The target is Single VWC domain protein 5, from Penaeus.

Target sequence: MAKIIVALLMVTLATVPTQAAESRAFANDPVIPGVCAVGRNLYPEGSTWYLKDCVRAHCSRTGTSMLVTYQSCGHVGTLPNCKMVSDNTKIYPDCCPTSVCPK

Starting nanobody sequence: EVQLVESGGGVVQPGGSLRLSCAASGFTFSGAMLYWYRQAAGIERELIASIMTDGNRAYVKSVKGRFTISRDNSENTMYLQMNSLRAEDTGLYYCATRPEDEEDEDDPIHWGQGTLVTVSS

The two are predicted to dock like this:
């Protein structure tokens, strides 16, 4: 019983590590409260949207300010015999480059 | 002159669906960011959904997964499909836009007159 439970915990912890890079910017609109203003675009609090170059954005409130958090693909090192492959038809993080090595 | 006319509101039971429409004129529709706002009694208008010119969409947490914003640039019409409606969804629904206008330094939001949605058993 205990050994099976330990093995199941190891399996249930098999999440794919992300090498995401994050940046944050304040995004208050000077007139409209409670939204993120990015350029001329208004986004609701708590919303998530996807940008080119495999980026995900999220609007949140911090105190009296609005904050956009951007997530992008992390740094991926590659070995001499490997190629970087990405799928631009998908959204973050599934569009992020992965290293494909011959075997 | 920017004009926005909402339609499709009505009375519906909890769990029901409605589709709102926003007919637009007086600006370049395909170049505009479009929004749905909701106003319940005694509360300020709340931005609930956004749709960008590239088709990107964003929703407030309380409607995500239940509401879908869409646009038809050939008909100059924006839509809000509302599914799994709840009593707290009751209110006036407004479409809104900030059309691209580099000569307007105020950059105001333009509003429709609203369409009433009532969710009651």
């Amino acid at each position: 019983m205990a050994k099976i439970i330990v093995a199941l915990l190891m399996v249930t912890l098999a999440t794919v590590p992300t090498q995401a890079a994050e940046s944050r910017a304040f995004a208050n609109d000077p007139v409209i409260p409670g939204v993120c203003a990015v350029g001329r675009n208004l986004y609701p609090e708590g919303s998530t949207w996807y940008l080119k170059d495999c980026v995900r954005a999220h609007c949140s409130r911090t105190g009296t300010s609005m904050l956009v958090t951007y997530q992008s693909c992390g740094h991926v090192g590659t070995l001499p015999n490997c190629k970087m492959v990405s799928d631009n038809t998908k959204i973050y993080p599934d569009c992020c480059p992965t290293s494909v090595c011959p075997k | 002159e920017v004009q926005l006319v909402e339609s499709g509101g009505g009375v519906v039971q909890p769990g029901g669906s409605l589709r709102l429409s926003c007919a637009a004129s007086g600006f370049t529709f395909s170049g505009a960011m479009l929004y749905w706002y909701r106003q319940a009694a005694g509360i300020e208008r709340e931005l609930i959904a956004s749709i960008m010119t590239d088709g990107n969409r964003a929703y407030v947490k309380s409607v995500k997964g239940r509401f879908t914003i869409s646009r038809d640039n050939s008909e100059n019409t924006m839509y809000l499909q509302m599914n799994s409606l709840r009593a707290e969804d009751t209110g006036l629904y407004y479409c809104a836009t900030r059309p691209e206008d580099e000569e307007d330094e105020d950059d105001p939001i333009h509003w429709g007159q609203g369409t009433l949605v009532t969710v009651s058993s």

Every structure and binding verdict here comes from computation, not experiment.

## Variant 1: N56L

With N56L, in the binder's CDR2, predicted engagement with the target remains about steady. The asparagine hydrogen-bonds to the backbone of target Y50. Leucine's side chain cannot do that, and it rests against target W49 instead. A hydrophobic contact seems to compensate for a polar one, and the starting design remains our baseline.

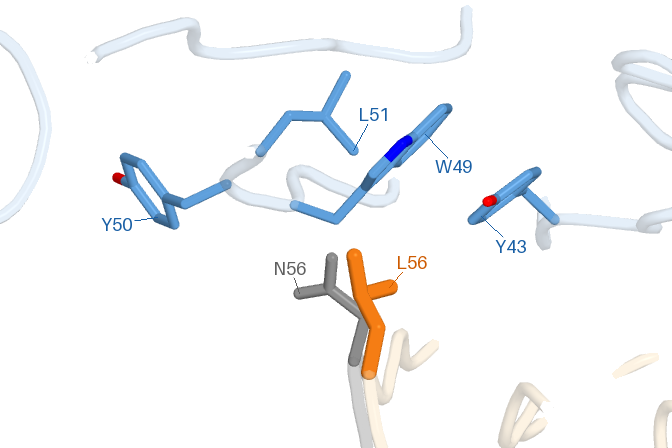
N56L is shown with the old side chain in gray, the new one in orange, and target Y43, W49, Y50 and L51 in blue. Here and below, any dashes link polar atoms that lie close in one sampled model; only those that persist from model to model count as bonds in the text.

## Variant 2: M33H, N56I, A58N, E100D

Predicted binding strength with M33H, N56I, A58N and E100D is far lower than for the baseline. Beforehand, binder M33 lies against target R40 and N41, binder N56 bonds to target Y50, binder A58 sits on target Y43, and binder E100 grazes target R40. The variant cannot be placed reliably, so we cannot tell which substitution does the damage.

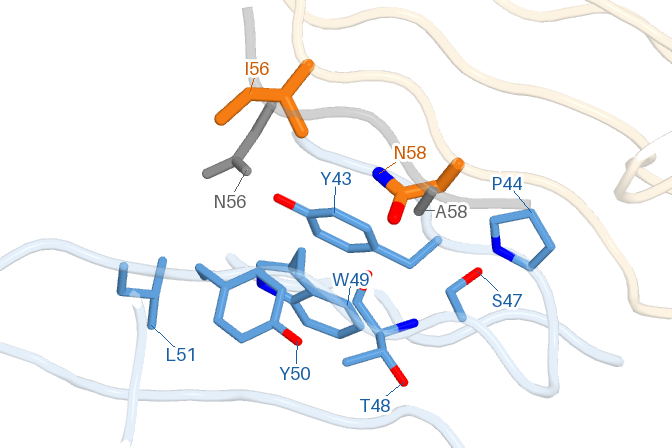
A58N and N56I appear near target Y43, P44, W49 and Y50.

## Variant 3: N56W, R98M, D107Q, I109F

Binding after N56W, R98M, D107Q and I109F is computed to be much weaker. In the baseline's CDR3, R98 forms a salt bridge with target D29, and D107 forms another with target R40. Both binder charges disappear, while larger rings replace the side chains facing target Y50 and I32. No dependable pose emerges, and either lost charge or added bulk could be responsible.

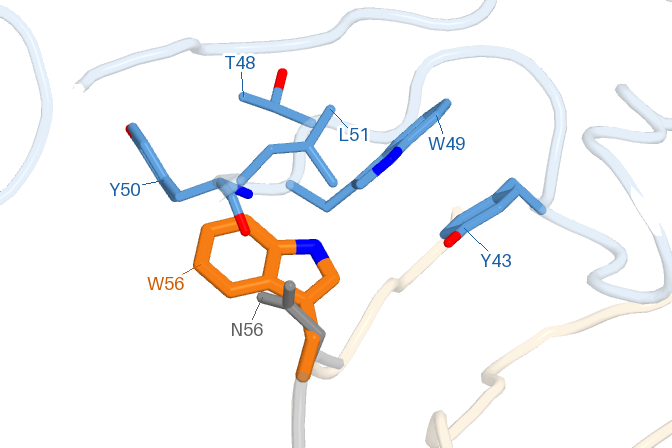
N56W, with the variant laid onto the earlier design's pose, is shown beside target Y43, W49 and Y50.

## Variant 4: I109L

I109L, in CDR3, is predicted to improve binding. Isoleucine and leucine both pack against target I32, so the contacts alone do not explain the gain. Leucine branches farther from the backbone, which may let the same hydrophobic volume fit more comfortably. We carry L109 forward in the new baseline.

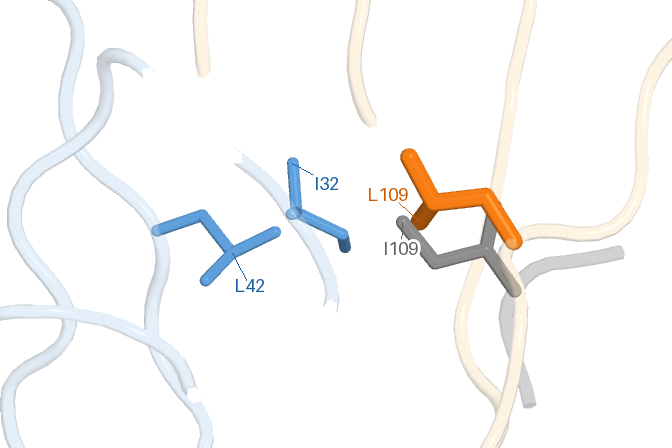
I109L is shown with target I32 and L42.

## Variant 5: D107Y

The D107Y variant shows essentially unchanged binding in the prediction. In this baseline, binder D107 only brushes target V31, without the salt bridge we saw earlier. Tyrosine likewise just skims target V31 and R40. There appears to be little to lose or gain, and we keep the aspartate.

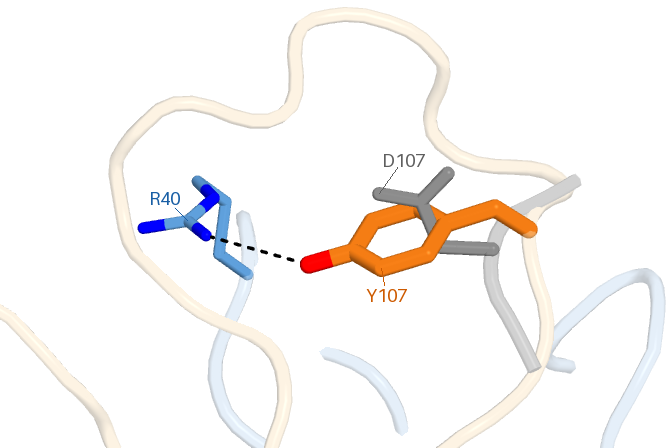
D107Y is shown beside target R40.

## Variant 6: D107T, L109I

With D107T and L109I, modelled engagement fades. Binder T107 has no persistent contact, where aspartate brushed target V31. Binder I109 only grazes target I32 and L42, where leucine packed against I32. That fits the earlier preference for leucine, although the threonine may contribute. The baseline stands.

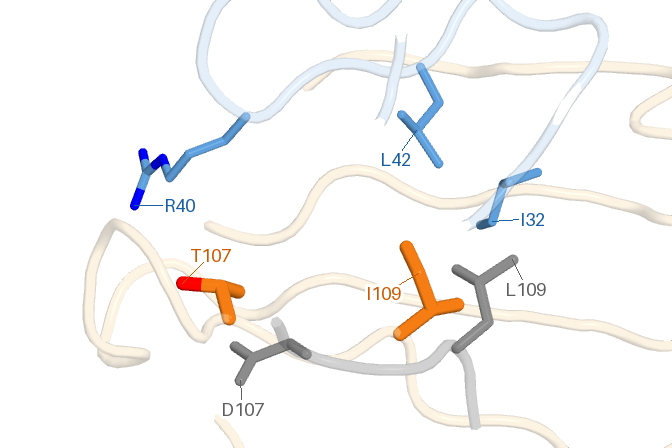
L109I and D107T appear with target I32, R40 and L42.

## Variant 7: N56W

Computed binding strength for N56W alone falls far below the baseline. The asparagine that bonds to the backbone of target Y50 is gone, and the variant has no trustworthy placement. Remember that leucine gives up the same bond at little cost. The likelier problem, then, is that tryptophan is too bulky for this spot.

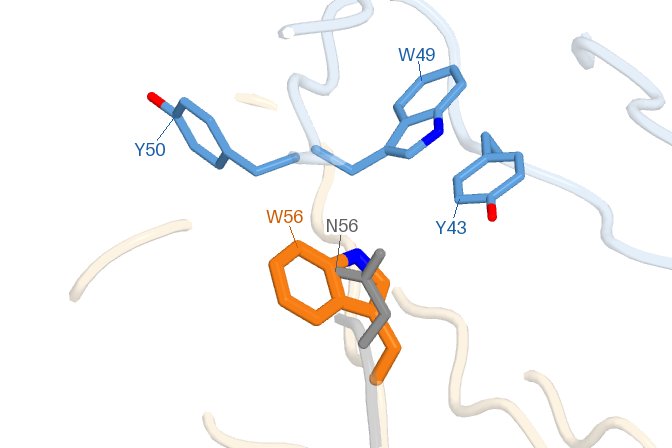
N56W is shown with target Y43, W49 and Y50.

## Variant 8: D106M

Binding after D106M, in CDR3, is predicted to be about the same. The aspartate hardly reaches target V31, whereas methionine lies against target P30 and V31. A flexible, nonpolar side chain suits those neighbours chemically, yet the added packing brings no clear benefit. We stay with the baseline.

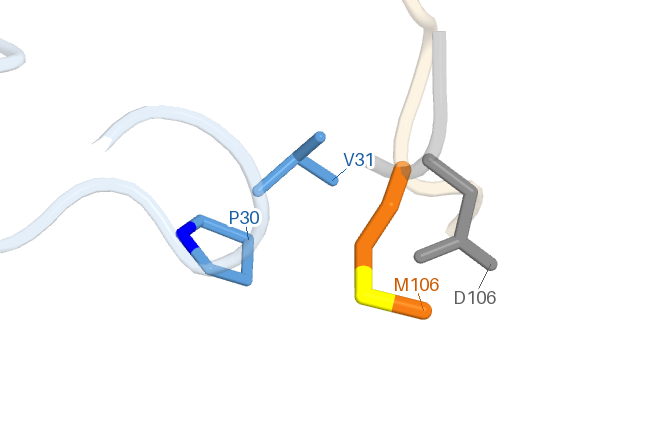
D106M appears beside target P30 and V31.

## Variant 9: Y35F, R98K

Y35F with R98K is expected to impair binding severely. Binder Y35, in CDR1, packs against target L42 and hydrogen-bonds to its backbone. Binder R98 pairs with target D29 and lies along target R40, despite their like charges.

Phenylalanine keeps the ring but lacks the hydroxyl, and lysine keeps the charge but lacks the flat guanidinium group. Either detail could matter, but with no reliable pose and both changed together, we cannot separate them.

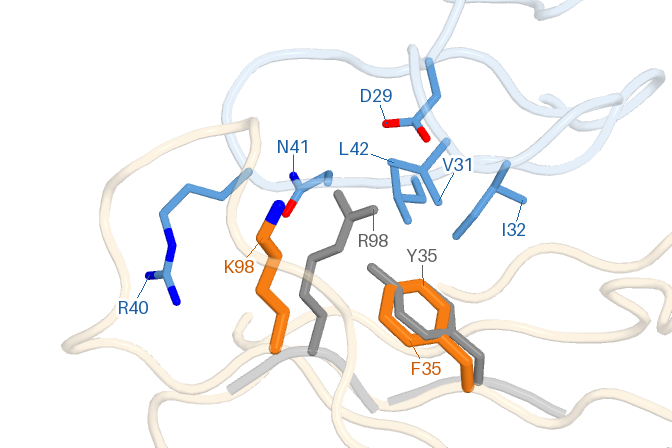
R98K and Y35F are shown with target D29, I32, R40 and L42.

## Variant 10: N56G, R98V, D104Q, E105L

The variant carrying N56G, R98V, D104Q and E105L shows much poorer predicted binding. Its position on the target is uncertain, so we reason from the baseline. Binder D104 and E105 only skim target R40 and P30, respectively. The stronger suspects are valine, which cannot form the salt bridge to target D29, and glycine, which has no side chain to reach target Y50.

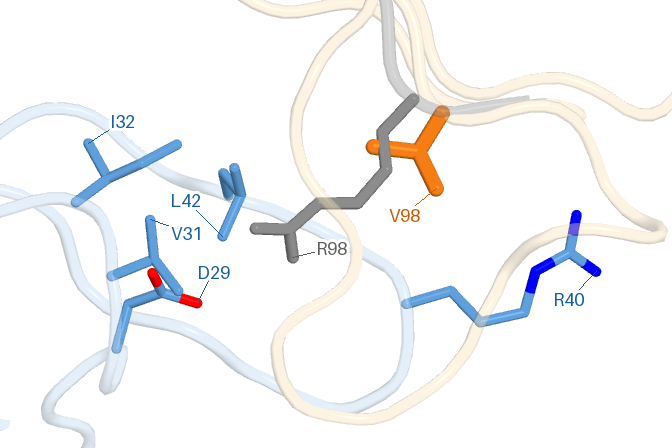
R98V is shown with target D29, I32 and R40.

## Variant 11: M33Q, D106I

With M33Q and D106I, predicted engagement intensifies. In CDR1, glutamine preserves methionine's packing against target R40 and N41, and its amide adds a hydrogen bond to N41. Binder I106 settles against target P30 and V31, where aspartate only brushed V31. Meanwhile, the backbone of binder P99 loses its bond to target R40.

Similar packing by M106 made little difference, which hints that glutamine matters more, but neither substitution is tested alone. Both enter the baseline.

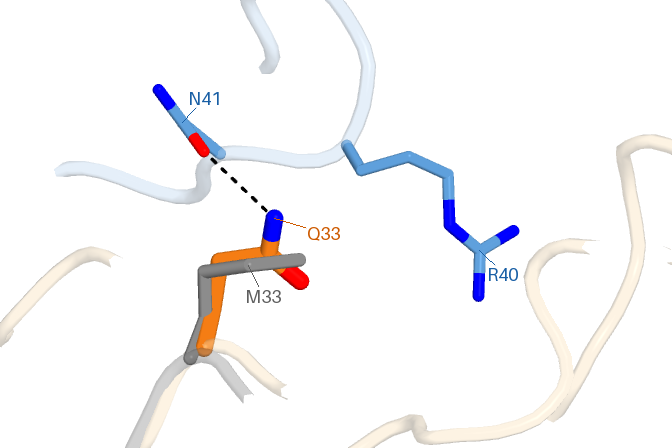
M33Q appears beside target R40 and N41.

## Variant 12: Y35I, A58I

Modelled binding strength for Y35I with A58I is far lower than for the baseline. Binder Y35 bonds to the backbone of target R40 and L42, whereas I35 makes no lasting contact. Binder A58 sits against target Y43 and W49, whereas the larger I58 meets target Y43 and P44.

The whole binder shifts, and its Q33 trades the bond to target N41 for one to the backbone of target L42. A lost anchor, crowding at position 58, or both could explain this.

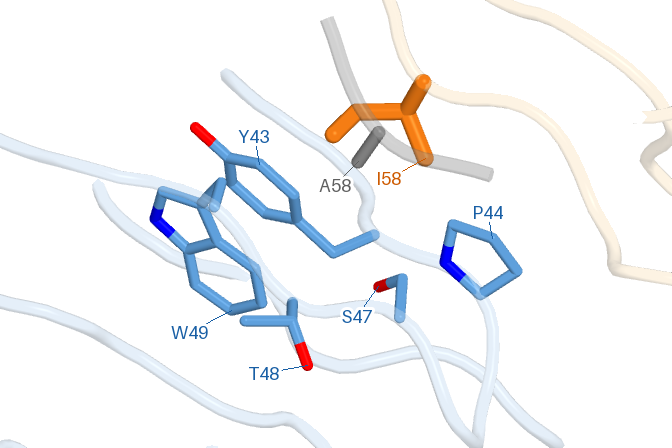
A58I is shown with target Y43, P44 and W49.

## Variant 13: N56Q, R57T

Binding after N56Q and R57T is computed to be roughly the same. Binder Q56 keeps the backbone bond to target Y50, adds a hydrogen bond to target Y43, and packs against target Y43 and W49. Binder T57 gives up arginine's faint contacts with target T48 and W49, and binder P99 regains its bond to target R40. The richer contacts yield no evident advantage, so the baseline holds.

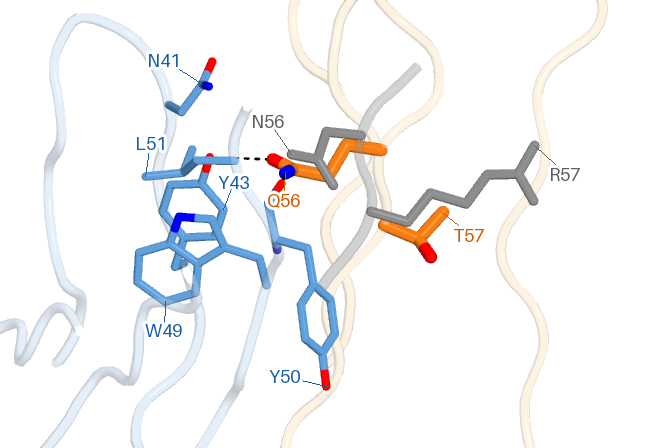
N56Q and R57T appear near target Y43, W49 and Y50.

## Variant 14: S50D, E100K, I106L, L109V

S50D, E100K, I106L and L109V together are predicted to impair binding greatly, and no convincing pose is found. Binder S50, in CDR2, bonds to the backbone of target L42, where a charged aspartate may be hard to accommodate. Binder K100 would bring positive charge near target R40. The other substitutions reshape the side chain against target P30 and V31 and shorten the one against target I32. Any of these could contribute.

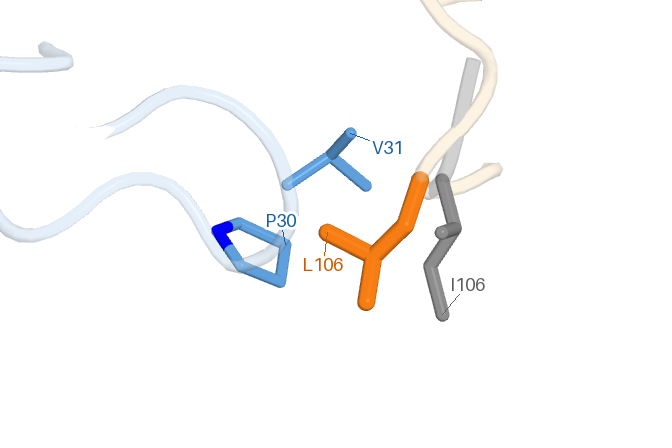
I106L, with the variant laid onto the earlier design's pose, is shown beside target P30 and V31.

## Variant 15: R57T, E100Q, I106D, P108R

The variant with R57T, E100Q, I106D and P108R shows better modelled binding. Binder Q100 packs against target R40, which glutamate only grazed, and binder R98 now packs there too. Restoring binder D106 gives up the packing on target P30 and V31. Binder T57 and R108 remain marginal, brushing target W49 and V31, respectively.

A closer fit around target R40 is a plausible explanation, though no single substitution can claim the gain. We carry all four forward.

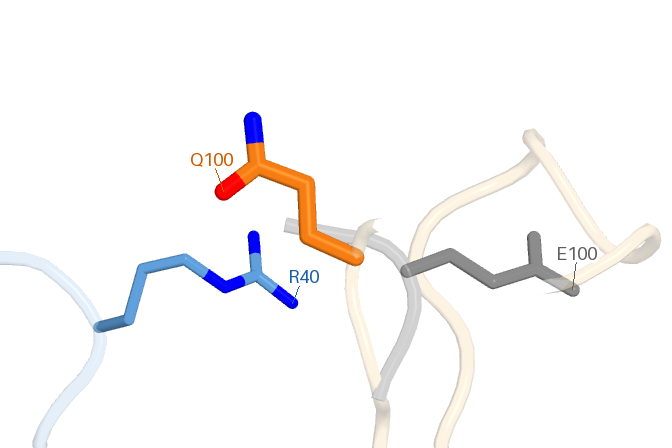
E100Q is shown beside target R40.

## Variant 16: Y35V, Y59W

With Y35V and Y59W, engagement is expected to fade. Valine loses tyrosine's packing on target L42 and its bonds to the backbone of target R40 and L42. Binder Q33 again switches its hydrogen bond from target N41 to L42. At binder position 59, either ring only skims target P44 and S47, so the loss probably traces to position 35. We keep the baseline.

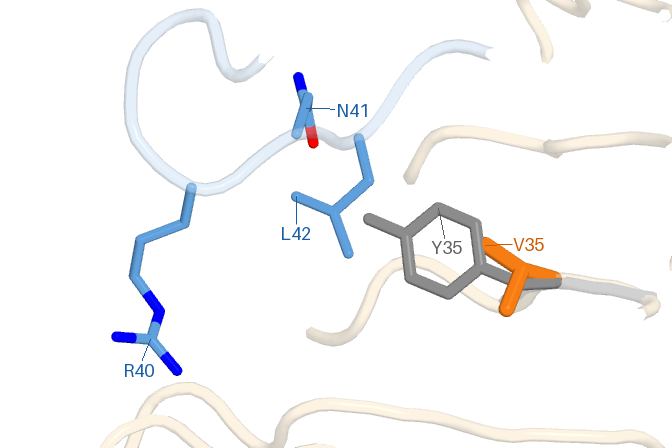
Y35V appears with target R40, N41 and L42.

## Variant 17: N56Q, A58N, R108I, L109I

Predicted binding strength with N56Q, A58N, R108I and L109I is far below the baseline. Binder Q56 still bonds to target Y50, binder I109 packs against target I32 and L42, and position 108 loses only a glancing contact.

The bigger change is at binder position 58, where asparagine leaves target Y43 and W49 for P44, S47 and the backbone of T48. Binder S50 also loses its bond to target L42. Replacing the small alanine may unseat CDR2, although this variant does not isolate that effect.

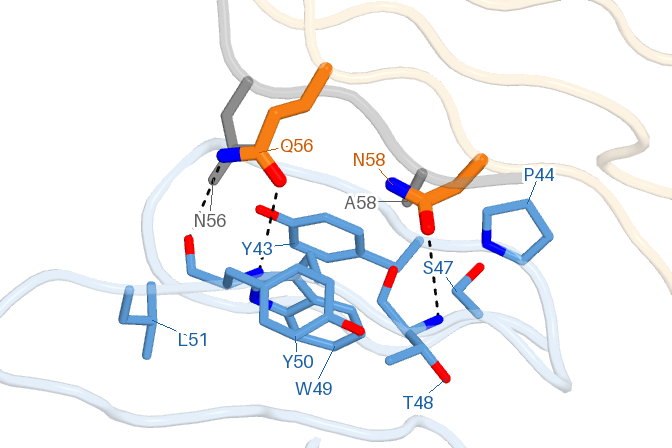
A58N and N56Q are shown with target Y43, P44, S47, T48, W49 and Y50.

## Variant 18: Y35R, S50P

Binding after Y35R and S50P is computed to be much weaker. In the baseline, both binder hydroxyls bond to the backbone of target L42. Proline has no hydroxyl, and arginine puts a flexible, charged chain in place of the ring against that leucine. The variant has no reliable pose, so disruption of this patch remains an inference.

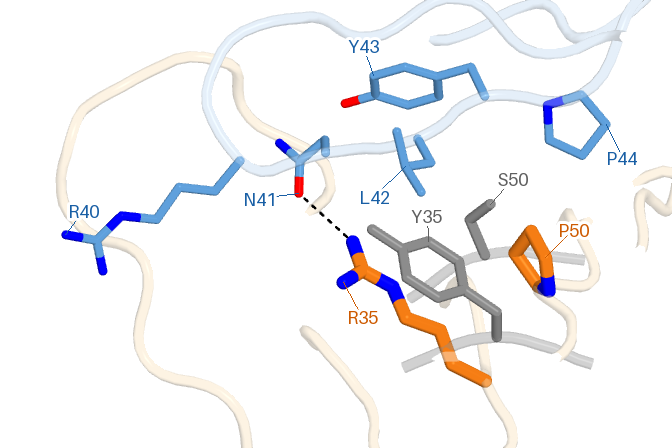
Y35R and S50P appear along target R40, N41, L42, Y43 and P44.

## Variant 19: Y35F, D107S

Y35F with D107S is predicted to impair binding sharply. Binder F35 still packs against target L42 but cannot bond to the backbone of target R40 and L42, and binder Q33 loses its bond to target N41. In this baseline, binder D107 forms a salt bridge with target R40, whereas serine merely brushes target V31 and I32. Preserving the ring is apparently not enough when these polar contacts go together, and the baseline stays.

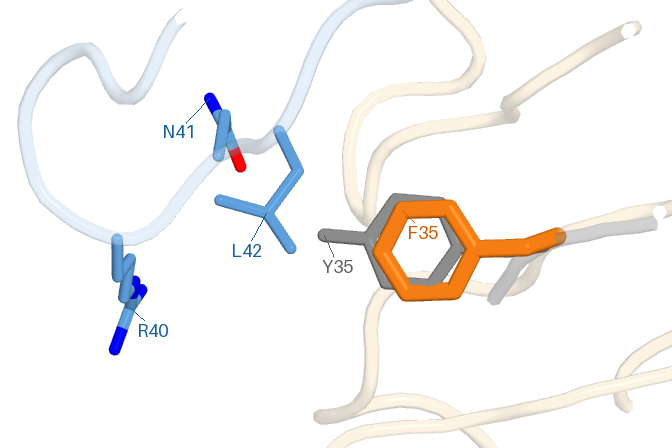
Y35F is shown with target R40, N41 and L42.

## What this target wants from a binder

The best design overall is variant 15. It differs from the start by M33Q, R57T, E100Q, P108R and I109L, and it is predicted to bind far better, with a confidently modelled interface.

Final sequence: EVQLVESGGGVVQPGGSLRLSCAASGFTFSGAQLYWYRQAAGIERELIASIMTDGNTAYVKSVKGRFTISRDNSENTMYLQMNSLRAEDTGLYYCATRPQDEEDEDDRLHWGQGTLVTVSS

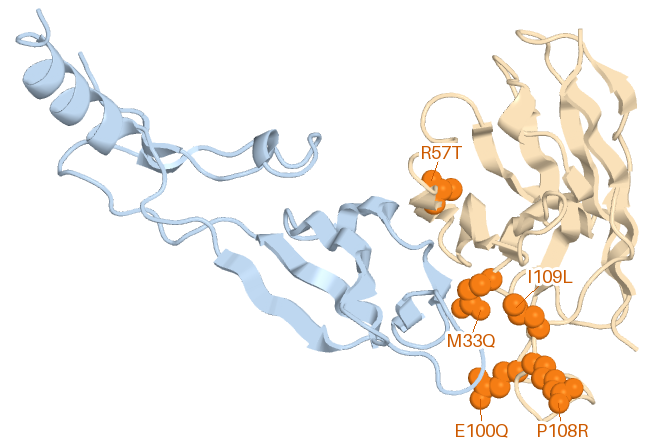
The whole final complex is shown with the target in pale blue, the binder in pale orange, and the side chains that differ from the start as orange spheres.

The predictions favor a binder that holds the target's R40 to P44 stretch by both backbone and side chains. Binder Y35 and S50 offer hydroxyls to that backbone, while framework L47 and CDR2 M52 supply nonpolar packing. At binder position 33, glutamine combines packing with a bond to target N41. Every variant replacing Y35 or S50 fares worse, though each also carries other substitutions.

Beside target Y43 and W49, the predictions favor keeping the small alanine at binder position 58. Position 56 accepts asparagine, leucine or glutamine, but tryptophan is one to avoid.

In CDR3, they favor leucine over isoleucine at 109, against target I32, the only gain isolated by a single substitution. They also favor keeping binder R98 opposite target D29, and the best design flanks target R40 with its own neutral Q100 and acidic D107. Hydrophobic packing at binder position 106 appears optional. Above all, the predictions favor preserving the central backbone hydrogen bonds and the salt bridge to target D29, without crowding the target's aromatic patch.